The binder covered a loop-rich surface of bacterial phosphoribosylglycinamide formyltransferase, an enzyme of purine biosynthesis. This surface combined exposed hydrophobic side chains with several arginines, an aspartate and backbone groups free to form hydrogen bonds.

Target sequence: MTHRLAIILSGRGSNFEAIADAVARGEIPDTEIVAVISDVPSAPGLASARARGLPAHAVDRGAFANRRAHEEEVLQILAASGPDLICLAGYMRVLSPEFVGKFRGRILNVHPSLLPKYPGLESQRRALEAGETESGCTVHVVDQGTDTGPVVLQVRVPILPGDTPELLSGRILRREHEAYPEAIRRFLAAGRP

Starting minibinder, 63 residues: SMNYTSEQKEQLKAFFRKLAPDNPALLERLLEAVEADASEAEIGKYLTPEERELFADKFWDIT

Modelled complex:
């Protein structure tokens, strides 16, 4: 049985690149990427998808009168592609309740903190200001709340003396590239839809 | 959406002041996030589901 992934991104999507590499190397077995979708036609992640021979779809935000019309086009692409799982990789739009509901339990995201600690913005700065000795990233199921969906995988990252938010963010991002593919592998192996 | 114009920033800030979230500290964080060019998704994480829908629609009109 082949699992079908869709990726939604707005920019470079370095986590998309990590996921795509892991699929190509067989590290996420029995899995294919069936759609890479962006609201930004010039997103480097779309160019990366095309270079990898993956189905890339630009759904230009500017071509739509409103958010619902844009989201309906994204949903039509997803319906035609038939993904089992959606992985957000730097998607900059708010997903509507209708969108989340259609894919309930089948949307993943990665957040650069050890959730439930530091949900929302500036997680790295907040961890540093609180005097934490470690941070990390959390791959979780997307629901209606702020970073509150079920956790799939967490990876711990040390906070080092002299860290700035930028240094910590880079260290966490490198571990995200390991954590997200592994989280997908575990999620699919558990038989979740 | 990472590079709001000055006009877009003022429109977004005015929207949040009018929305008037119950928490003044939250309002301050929202205004700072707009000034820092935070994305729609990032800003939306601070909002209730109802506020998030109003914001997403307004954001579309502004940007």
């Amino acid at each position: 049985m082949t699992h079908r992934l869709a990726i939604i991104l707005s920019g470079r999507g370095s986590n998309f690149e990590a996921i795509a590499d892991a699929v190509a190397r067989g590290e996420i077995p029995d899995t294919e990427i069936v759609a890479v979708i962006s609201d930004v036609p010039s997103a480097p992640g779309l160019a990366s998808a095309r270079a990898r021979g993956l189905p890339a779809h630009a759904v230009d935000r500017g071509a739509f009168a409103n958010r619902r019309a844009h989201e309906e086009e994204v949903l039509q692409i997803l319906a035609a592609s038939g993904p089992d799982l959606i992985c957000l990789a730097g998607y900059m739009r708010v997903l509507s309740p209708e969108f989340v509901g259609k894919f309930r339990g089948r949307i993943l995201n990665v957040h650069p903190s050890l959730l439930p600690k530091y949900p929302g913005l500036e997680s790295q700065r907040r961890a540093l200001e609180a005097g934490e000795t470690e941070s990390g990233c959390t791959v979780h199921v997307v629901d209606q709340g702020t970073d509150t969906g079920p956790v799939v995988l967490q990876v711990r990252v040390p906070i080092l003396p002299g860290d700035t938010p930028e240094l910590l963010s880079g260290r966490i991002l490198r571990r995200e590239h390991e954590a997200y593919p592994e989280a997908i592998r575990r999620f699919l192996a558990a038989g979740r839809p | 959406s990472m590079n709001y114009t000055s006009e877009q920033k003022e429109q977004l800030k005015a929207f949040f002041r009018k929305l008037a979230p119950d928490n003044p500290a939250l309002l301050e964080r929202l205004l700072e996030a707009v000034e820092a060019d935070a994305s729609e998704a990032e800003i939306g994480k601070y909002l209730t589901p109802e506020e998030r829908e109003l914001f997403a629609d307004k954001f579309w009109d502004i940007t």

The binder's third helix lay against the target loop carrying Met92, Arg93 and Val94, and also reached target Leu121 and Asp147. Its fourth helix ran toward target Arg61 and Arg67. All structures and binding outcomes here came from computation, and none from experiment. Each new design was made from, and compared with, the best one so far, called the working design.

## Design 1: positions 53 and 56

With binder Glu53 changed to Arg and Ala56 to Ser, the design was predicted to bind far more weakly. Glu53 had formed a salt bridge with target Arg67, and Ala56 had rested against the same residue. The variant could not be placed reliably, so its contacts were unknown. Setting one arginine opposite another plausibly turned attraction into repulsion, though the serine may have contributed.

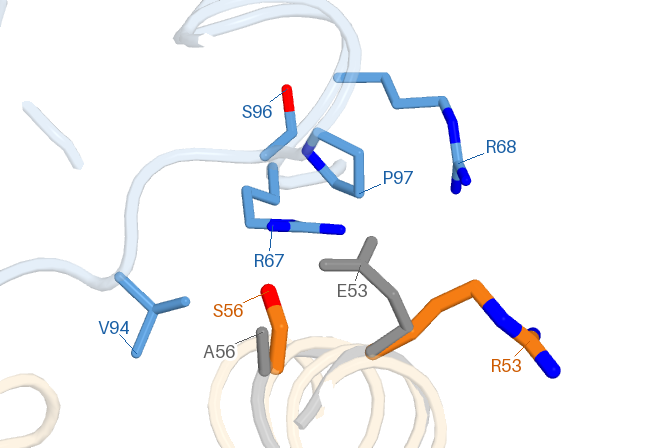
Glu53 to Arg and Ala56 to Ser, overlaid on the earlier pose, with old side chains gray, new ones orange and target residues, including Arg67 and Pro97, blue. Only one of the repeated predictions is pictured each time, with dashes for its possible hydrogen bonds; some don't hold up in repeat predictions, and the text doesn't count them.

## Design 2: positions 40 and 52

The binder edits Glu40 to Ile and Arg52 to Asn underperformed severely in silico. Glu40 had paired with target Arg93 and hydrogen-bonded to the Val94 backbone, while Arg52 had reached the backbone of target Gln144. No trustworthy complex emerged. Isoleucine has no polar side-chain group and asparagine is much shorter than arginine, so either edit could have removed an anchor.

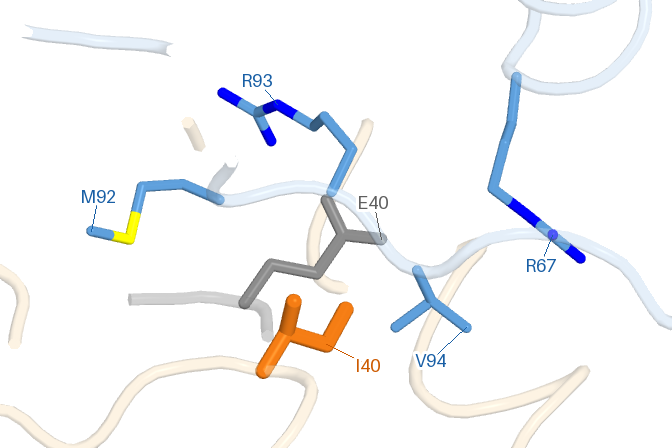
Glu40 to Ile, with target Arg67, Met92, Arg93 and Val94.

## Design 3: positions 45 and 56

Changing binder Lys45 to Arg and Ala56 to Val gave a design predicted to bind more tightly. Arg45 preserved the salt bridge to target Asp147. Val56 touched target Arg67, as alanine had, and also reached Val94, suggesting that its branched side chain filled a small hydrophobic gap. Elsewhere, binder Trp60 lost a backbone hydrogen bond to target Arg61, and binder Arg29 came near the like-charged target Arg126. Both edits were carried into the working design.

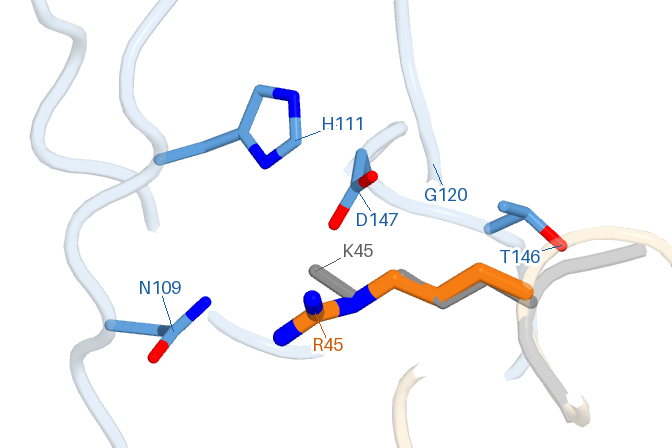
Lys45 to Arg, with target residues including Gly120, Thr146 and Asp147.

## Design 4: positions 59 and 63

Predicted binding became much weaker when binder Phe59 went to Ile and Thr63 to Gln. Phe59 had only grazed target Arg61 and Arg93, whereas Thr63 had hydrogen-bonded to Arg61 through both backbone and side chain. The new complex was too uncertain to interpret. The aromatic ring may have supported the binder's own fold, but the contacts could not establish that.

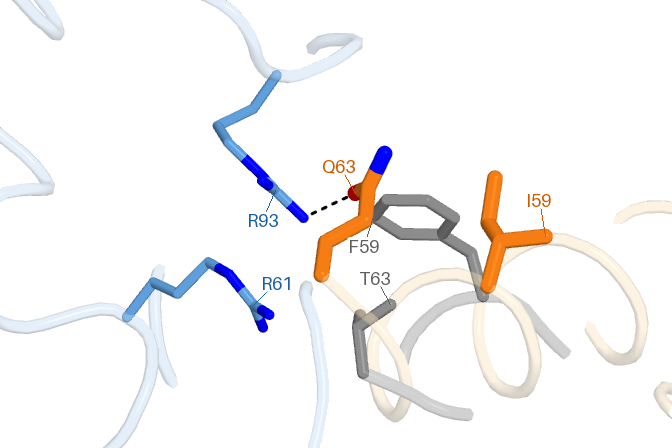
Phe59 to Ile and Thr63 to Gln, with target Arg61 and Arg93.

## Design 5: positions 42 and 63

A binder combining Glu42 to Tyr with Thr63 to Gln underperformed in silico. Tyr42 kept the contact with target Leu121 and added Gly120. Gln63 still lay against target Arg61 but made neither of threonine's hydrogen bonds, a loss that may have outweighed the extra packing. Since Gln63 allowed a defined complex here, Ile59 probably contributed to the larger setback in design 4.

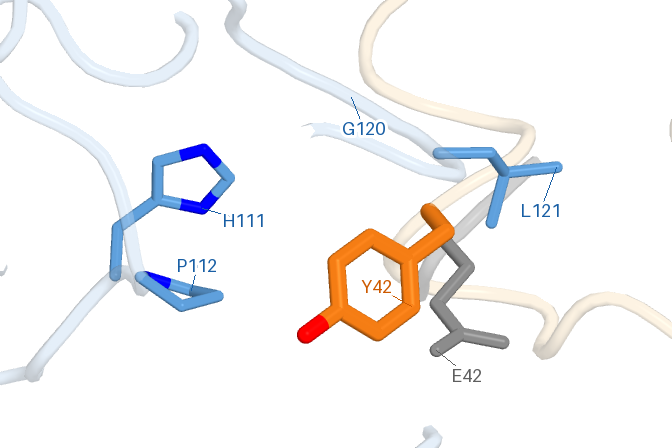
Glu42 to Tyr, with target His111, Pro112, Gly120 and Leu121.

## Design 6: positions 40 and 42

After the edits Glu40 to Lys and Glu42 to Ala, the binder was predicted to bind far more weakly. It found no dependable position on the target. Lysine put a positive charge where Glu40 had paired with target Arg93, a likely source of repulsion, while alanine shortened the side chain that had leaned on target Leu121.

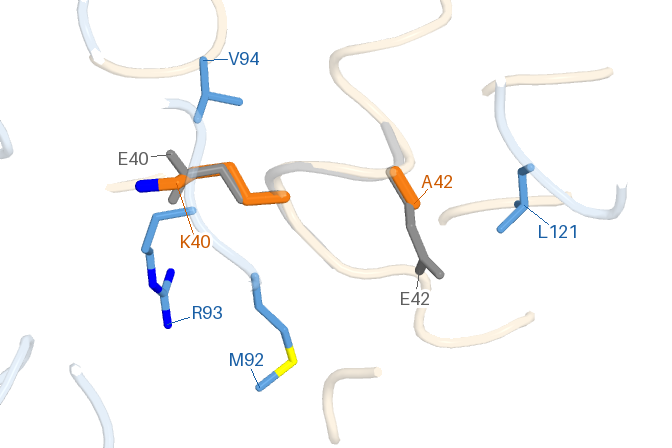
Glu40 to Lys and Glu42 to Ala, overlaid on the earlier pose, with target Met92, Arg93, Val94 and Leu121.

## Design 7: positions 1 and 41

Editing binder Ser1 to Ala and Ala41 to Leu weakened predicted binding. Position 1 lost a marginal contact with target Met92. Leu41 retained alanine's backbone hydrogen bond and packing with Met92, but no longer touched target Arg93. The helix may have sat too close to this loop to accommodate a larger side chain comfortably, although the two edits were not separated.

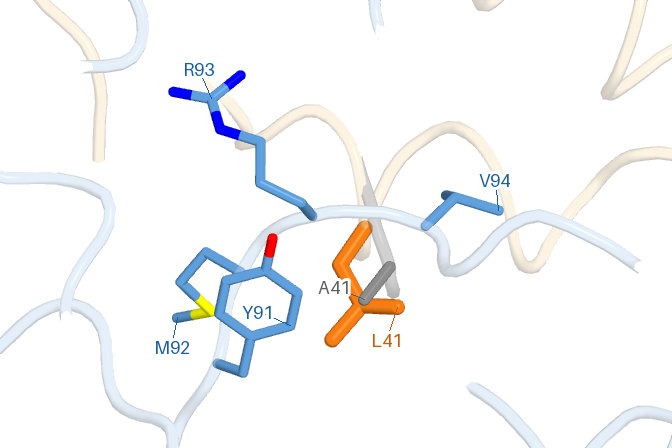
Ala41 to Leu, with target Tyr91, Met92, Arg93 and Val94.

## Design 8: positions 40 and 45

The design with binder Glu40 changed to Ser and Arg45 to Lys underperformed by a wide margin in silico. Its placement was unresolved. Lysine had already paired with target Asp147 in the starting design, which made serine the likelier cause. Serine can form hydrogen bonds, but it lacks the charge and reach that glutamate had offered target Arg93 and Val94.

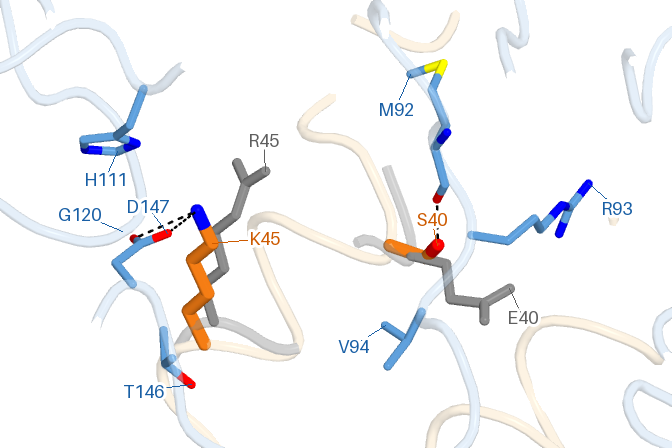
Glu40 to Ser and Arg45 to Lys, with target residues including Arg93, Val94 and Asp147.

## Design 9: positions 39 and 52

Much weaker binding was predicted for the binder edits Ser39 to Glu and Arg52 to Lys. Glu39 lay against target Met92, just as serine had. Arg52 had contacted target Val94 and hydrogen-bonded to Thr146 and the Gln144 backbone, but Lys52 merely brushed these residues. Positive charge alone therefore seemed insufficient: arginine's broad guanidinium group can span acceptors that lysine's single amino group cannot.

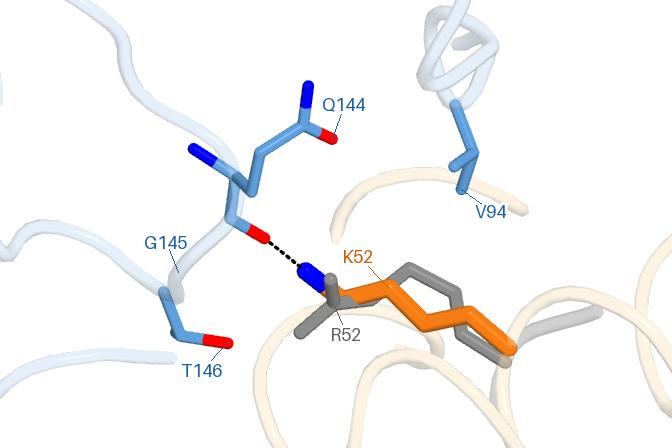
Arg52 to Lys, with target Val94, Gln144, Gly145 and Thr146.

## Design 10: positions 33 and 45

Changing binder Ala33 to Ser and Arg45 to His left predicted binding about the same. Position 33 remained at the fringe of target Leu121. His45 stayed against target Gly120 and Thr146 and replaced the Asp147 salt bridge with a hydrogen bond, suggesting that this site could accept another polar partner. Neither edit was carried forward.

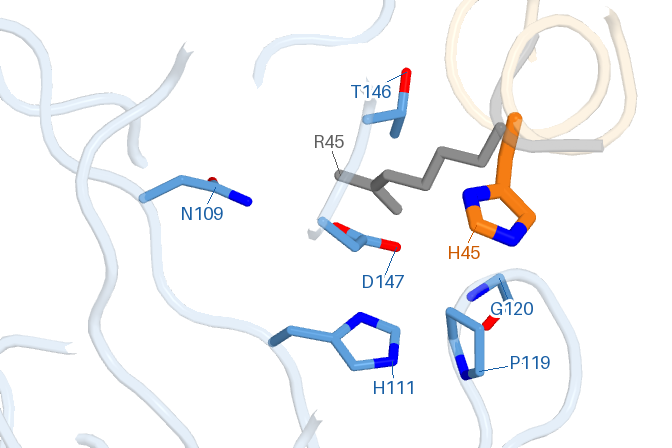
Arg45 to His, with target residues including Gly120, Thr146 and Asp147.

## Design 11: positions 40 and 42

With Glu40 changed to Pro and Glu42 to Leu, the binder greatly underperformed in silico. No credible arrangement of the two proteins was found. Leucine might have suited the neighbouring target Leu121, but proline could not reproduce glutamate's salt bridge to target Arg93. Its ring also constrains the backbone and may have altered the start of the helix.

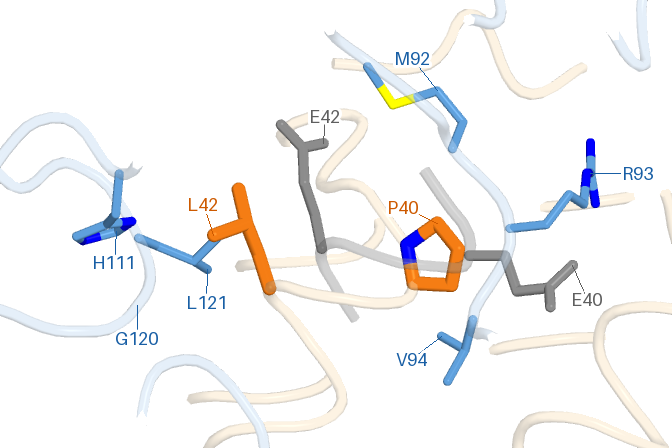
Glu40 to Pro and Glu42 to Leu, with target residues including Arg93, Val94 and Leu121.

## Design 12: positions 42 and 52

The binder edits Glu42 to Pro and Arg52 to Lys were predicted to weaken binding greatly. The modelled complex was too doubtful to show new contacts. Lysine may again have failed to replace arginine's hydrogen bonds to target Gln144 and Thr146, and proline could have distorted the binder helix where it met target Leu121.

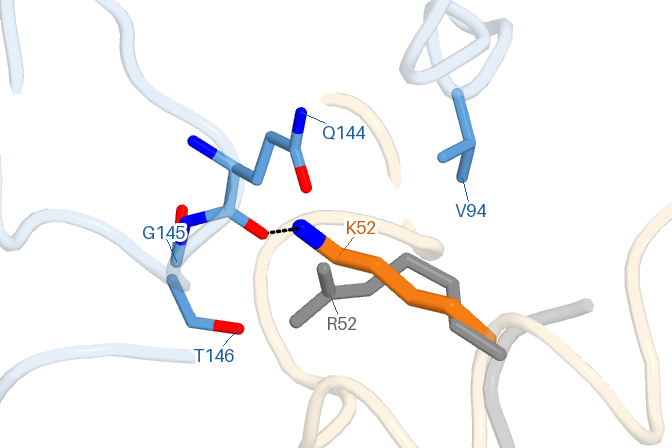
Arg52 to Lys, beside target Val94 and the Gln144 to Thr146 segment.

## Design 13: positions 42 and 52

Taking binder Glu42 to Ala and Arg52 to His produced a design that underperformed heavily in silico. It, too, lacked a reliable placement. Histidine can donate a hydrogen bond but was probably too short to span target Gln144 and Thr146 as arginine had. Alanine also offered less surface to target Leu121, so the cause remained ambiguous.

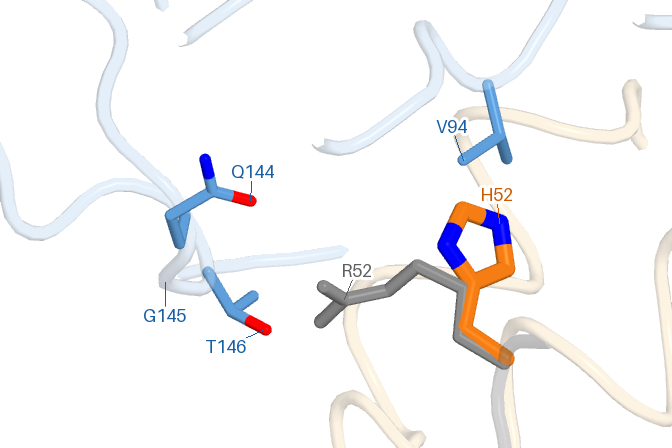
Arg52 to His, overlaid on the earlier pose, with target Val94, Gln144, Gly145 and Thr146.

## Design 14: positions 45 and 56

The binder was predicted to bind more weakly once Arg45 went to Lys and Val56 to Ser. Neither new residue held a lasting contact, whereas Arg45 had paired with target Asp147 and Val56 had touched target Arg67 and Val94. Because lysine had reached Asp147 in the starting design, the small, polar serine may have loosened the fit more widely. This sequence differed from design 1 only in retaining Glu53, yet gave a defined complex, which supported a role for that glutamate.

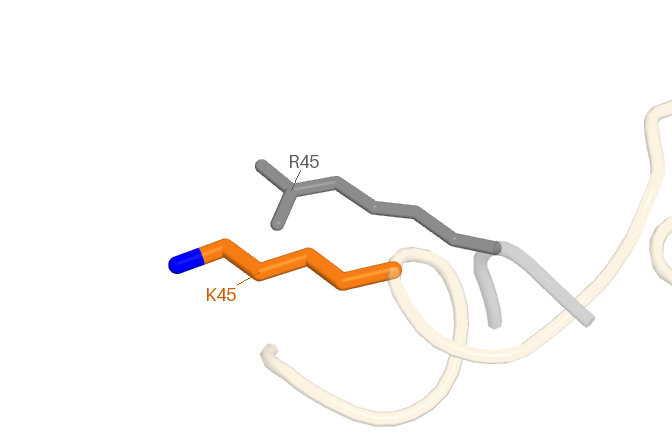
Arg45 to Lys, with the old binder overlaid on the new pose and no target residue near enough to draw.

## Design 15: positions 46 and 63

Binder Tyr46 to Met, together with Thr63 to Asp, underperformed in silico. Methionine still touched target Leu121 but lacked tyrosine's hydrogen bond to its backbone, and binder Arg45 lost contact with target Gly120. Asp63 exchanged threonine's hydrogen bonds for salt bridges with target Arg61 and Arg93. Those charge pairs apparently did not repay the losses, perhaps because they formed at a flexible chain end.

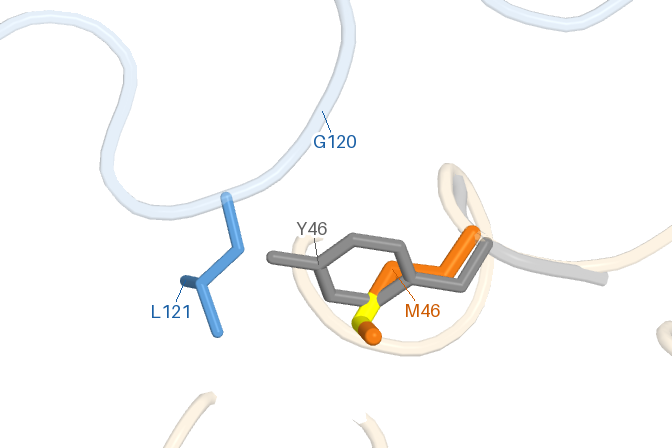
Tyr46 to Met, with target Gly120 and Leu121.

## Design 16: positions 42 and 47

Weaker binding was predicted when binder Glu42 was changed to Gln and Leu47 to Gly. Gln42 kept the contact with target Leu121, and position 47 lost only a faint touch on target Thr146. These contacts explained little. Glycine may have made the loop between the two binding helices more flexible, or removed internal packing.

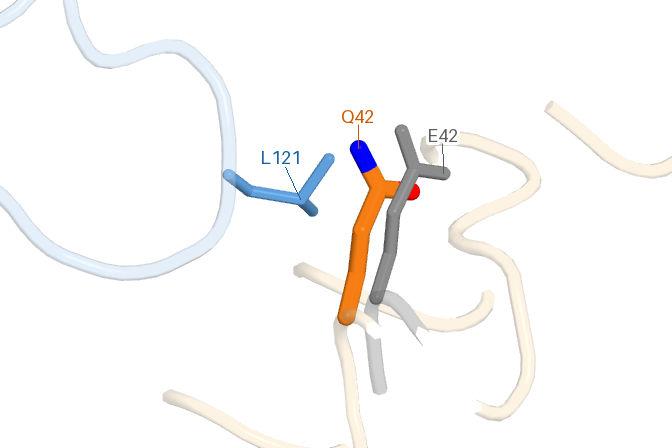
Glu42 to Gln, with target Leu121.

## Design 17: positions 2 and 45

With Met2 changed to Glu and Arg45 to Lys, the binder outperformed the working design by a wide margin in silico. Met2 had only skimmed target Arg93, while Glu2 formed a salt bridge with it. Lys45 kept the pairing with target Asp147, packed against that residue and gained a backbone hydrogen bond to target Thr146. The new charge pair was a plausible source of the gain, though it was never tested alone. Both edits were kept.

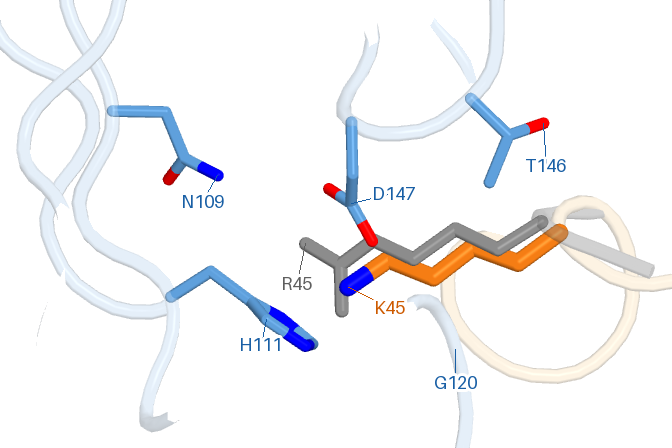
Arg45 to Lys, with target residues including Gly120, Thr146 and Asp147.

## What the predictions favored

Design 17 was the best overall and was predicted to bind far more tightly than the starting binder. Because position 45 had returned to lysine, its net edits were Met2 to Glu and Ala56 to Val.

Final sequence: SENYTSEQKEQLKAFFRKLAPDNPALLERLLEAVEADASEAEIGKYLTPEERELFVDKFWDIT

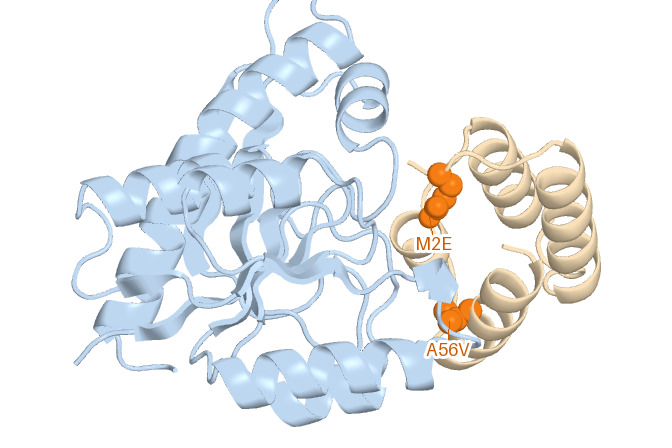
The final complex, with the target pale blue, the binder pale orange and the changed side chains, Glu2 and Val56, as orange spheres.

The predictions favored acidic binder residues facing the target's arginines: Glu2 and Glu40 at Arg93, and Glu53 at Arg67. They also favored binder side chains able to hydrogen-bond with the target's loops, especially Glu40 at Val94 and Arg52 at Gln144 and Thr146. Every design that replaced Glu40 or Arg52 fared far worse in silico, although each carried a second edit. Binder position 45 was more permissive, with lysine, arginine or histidine able to engage target Asp147.

Around these polar contacts, the preferred binder had a small Ala41 against target Met92, a compact hydrophobic Val56 between target Arg67 and Val94, and Glu42 and Tyr46 on target Leu121. The binder's aromatic Phe59 and Trp60, the latter never edited, lay against target Arg61, to which binder Thr63 supplied a hydrogen bond. Within the limits of paired edits, the predictions argued against positive charges facing the target's arginines, extra bulk at position 41, serine at 56, and proline or glycine in or just after the third helix.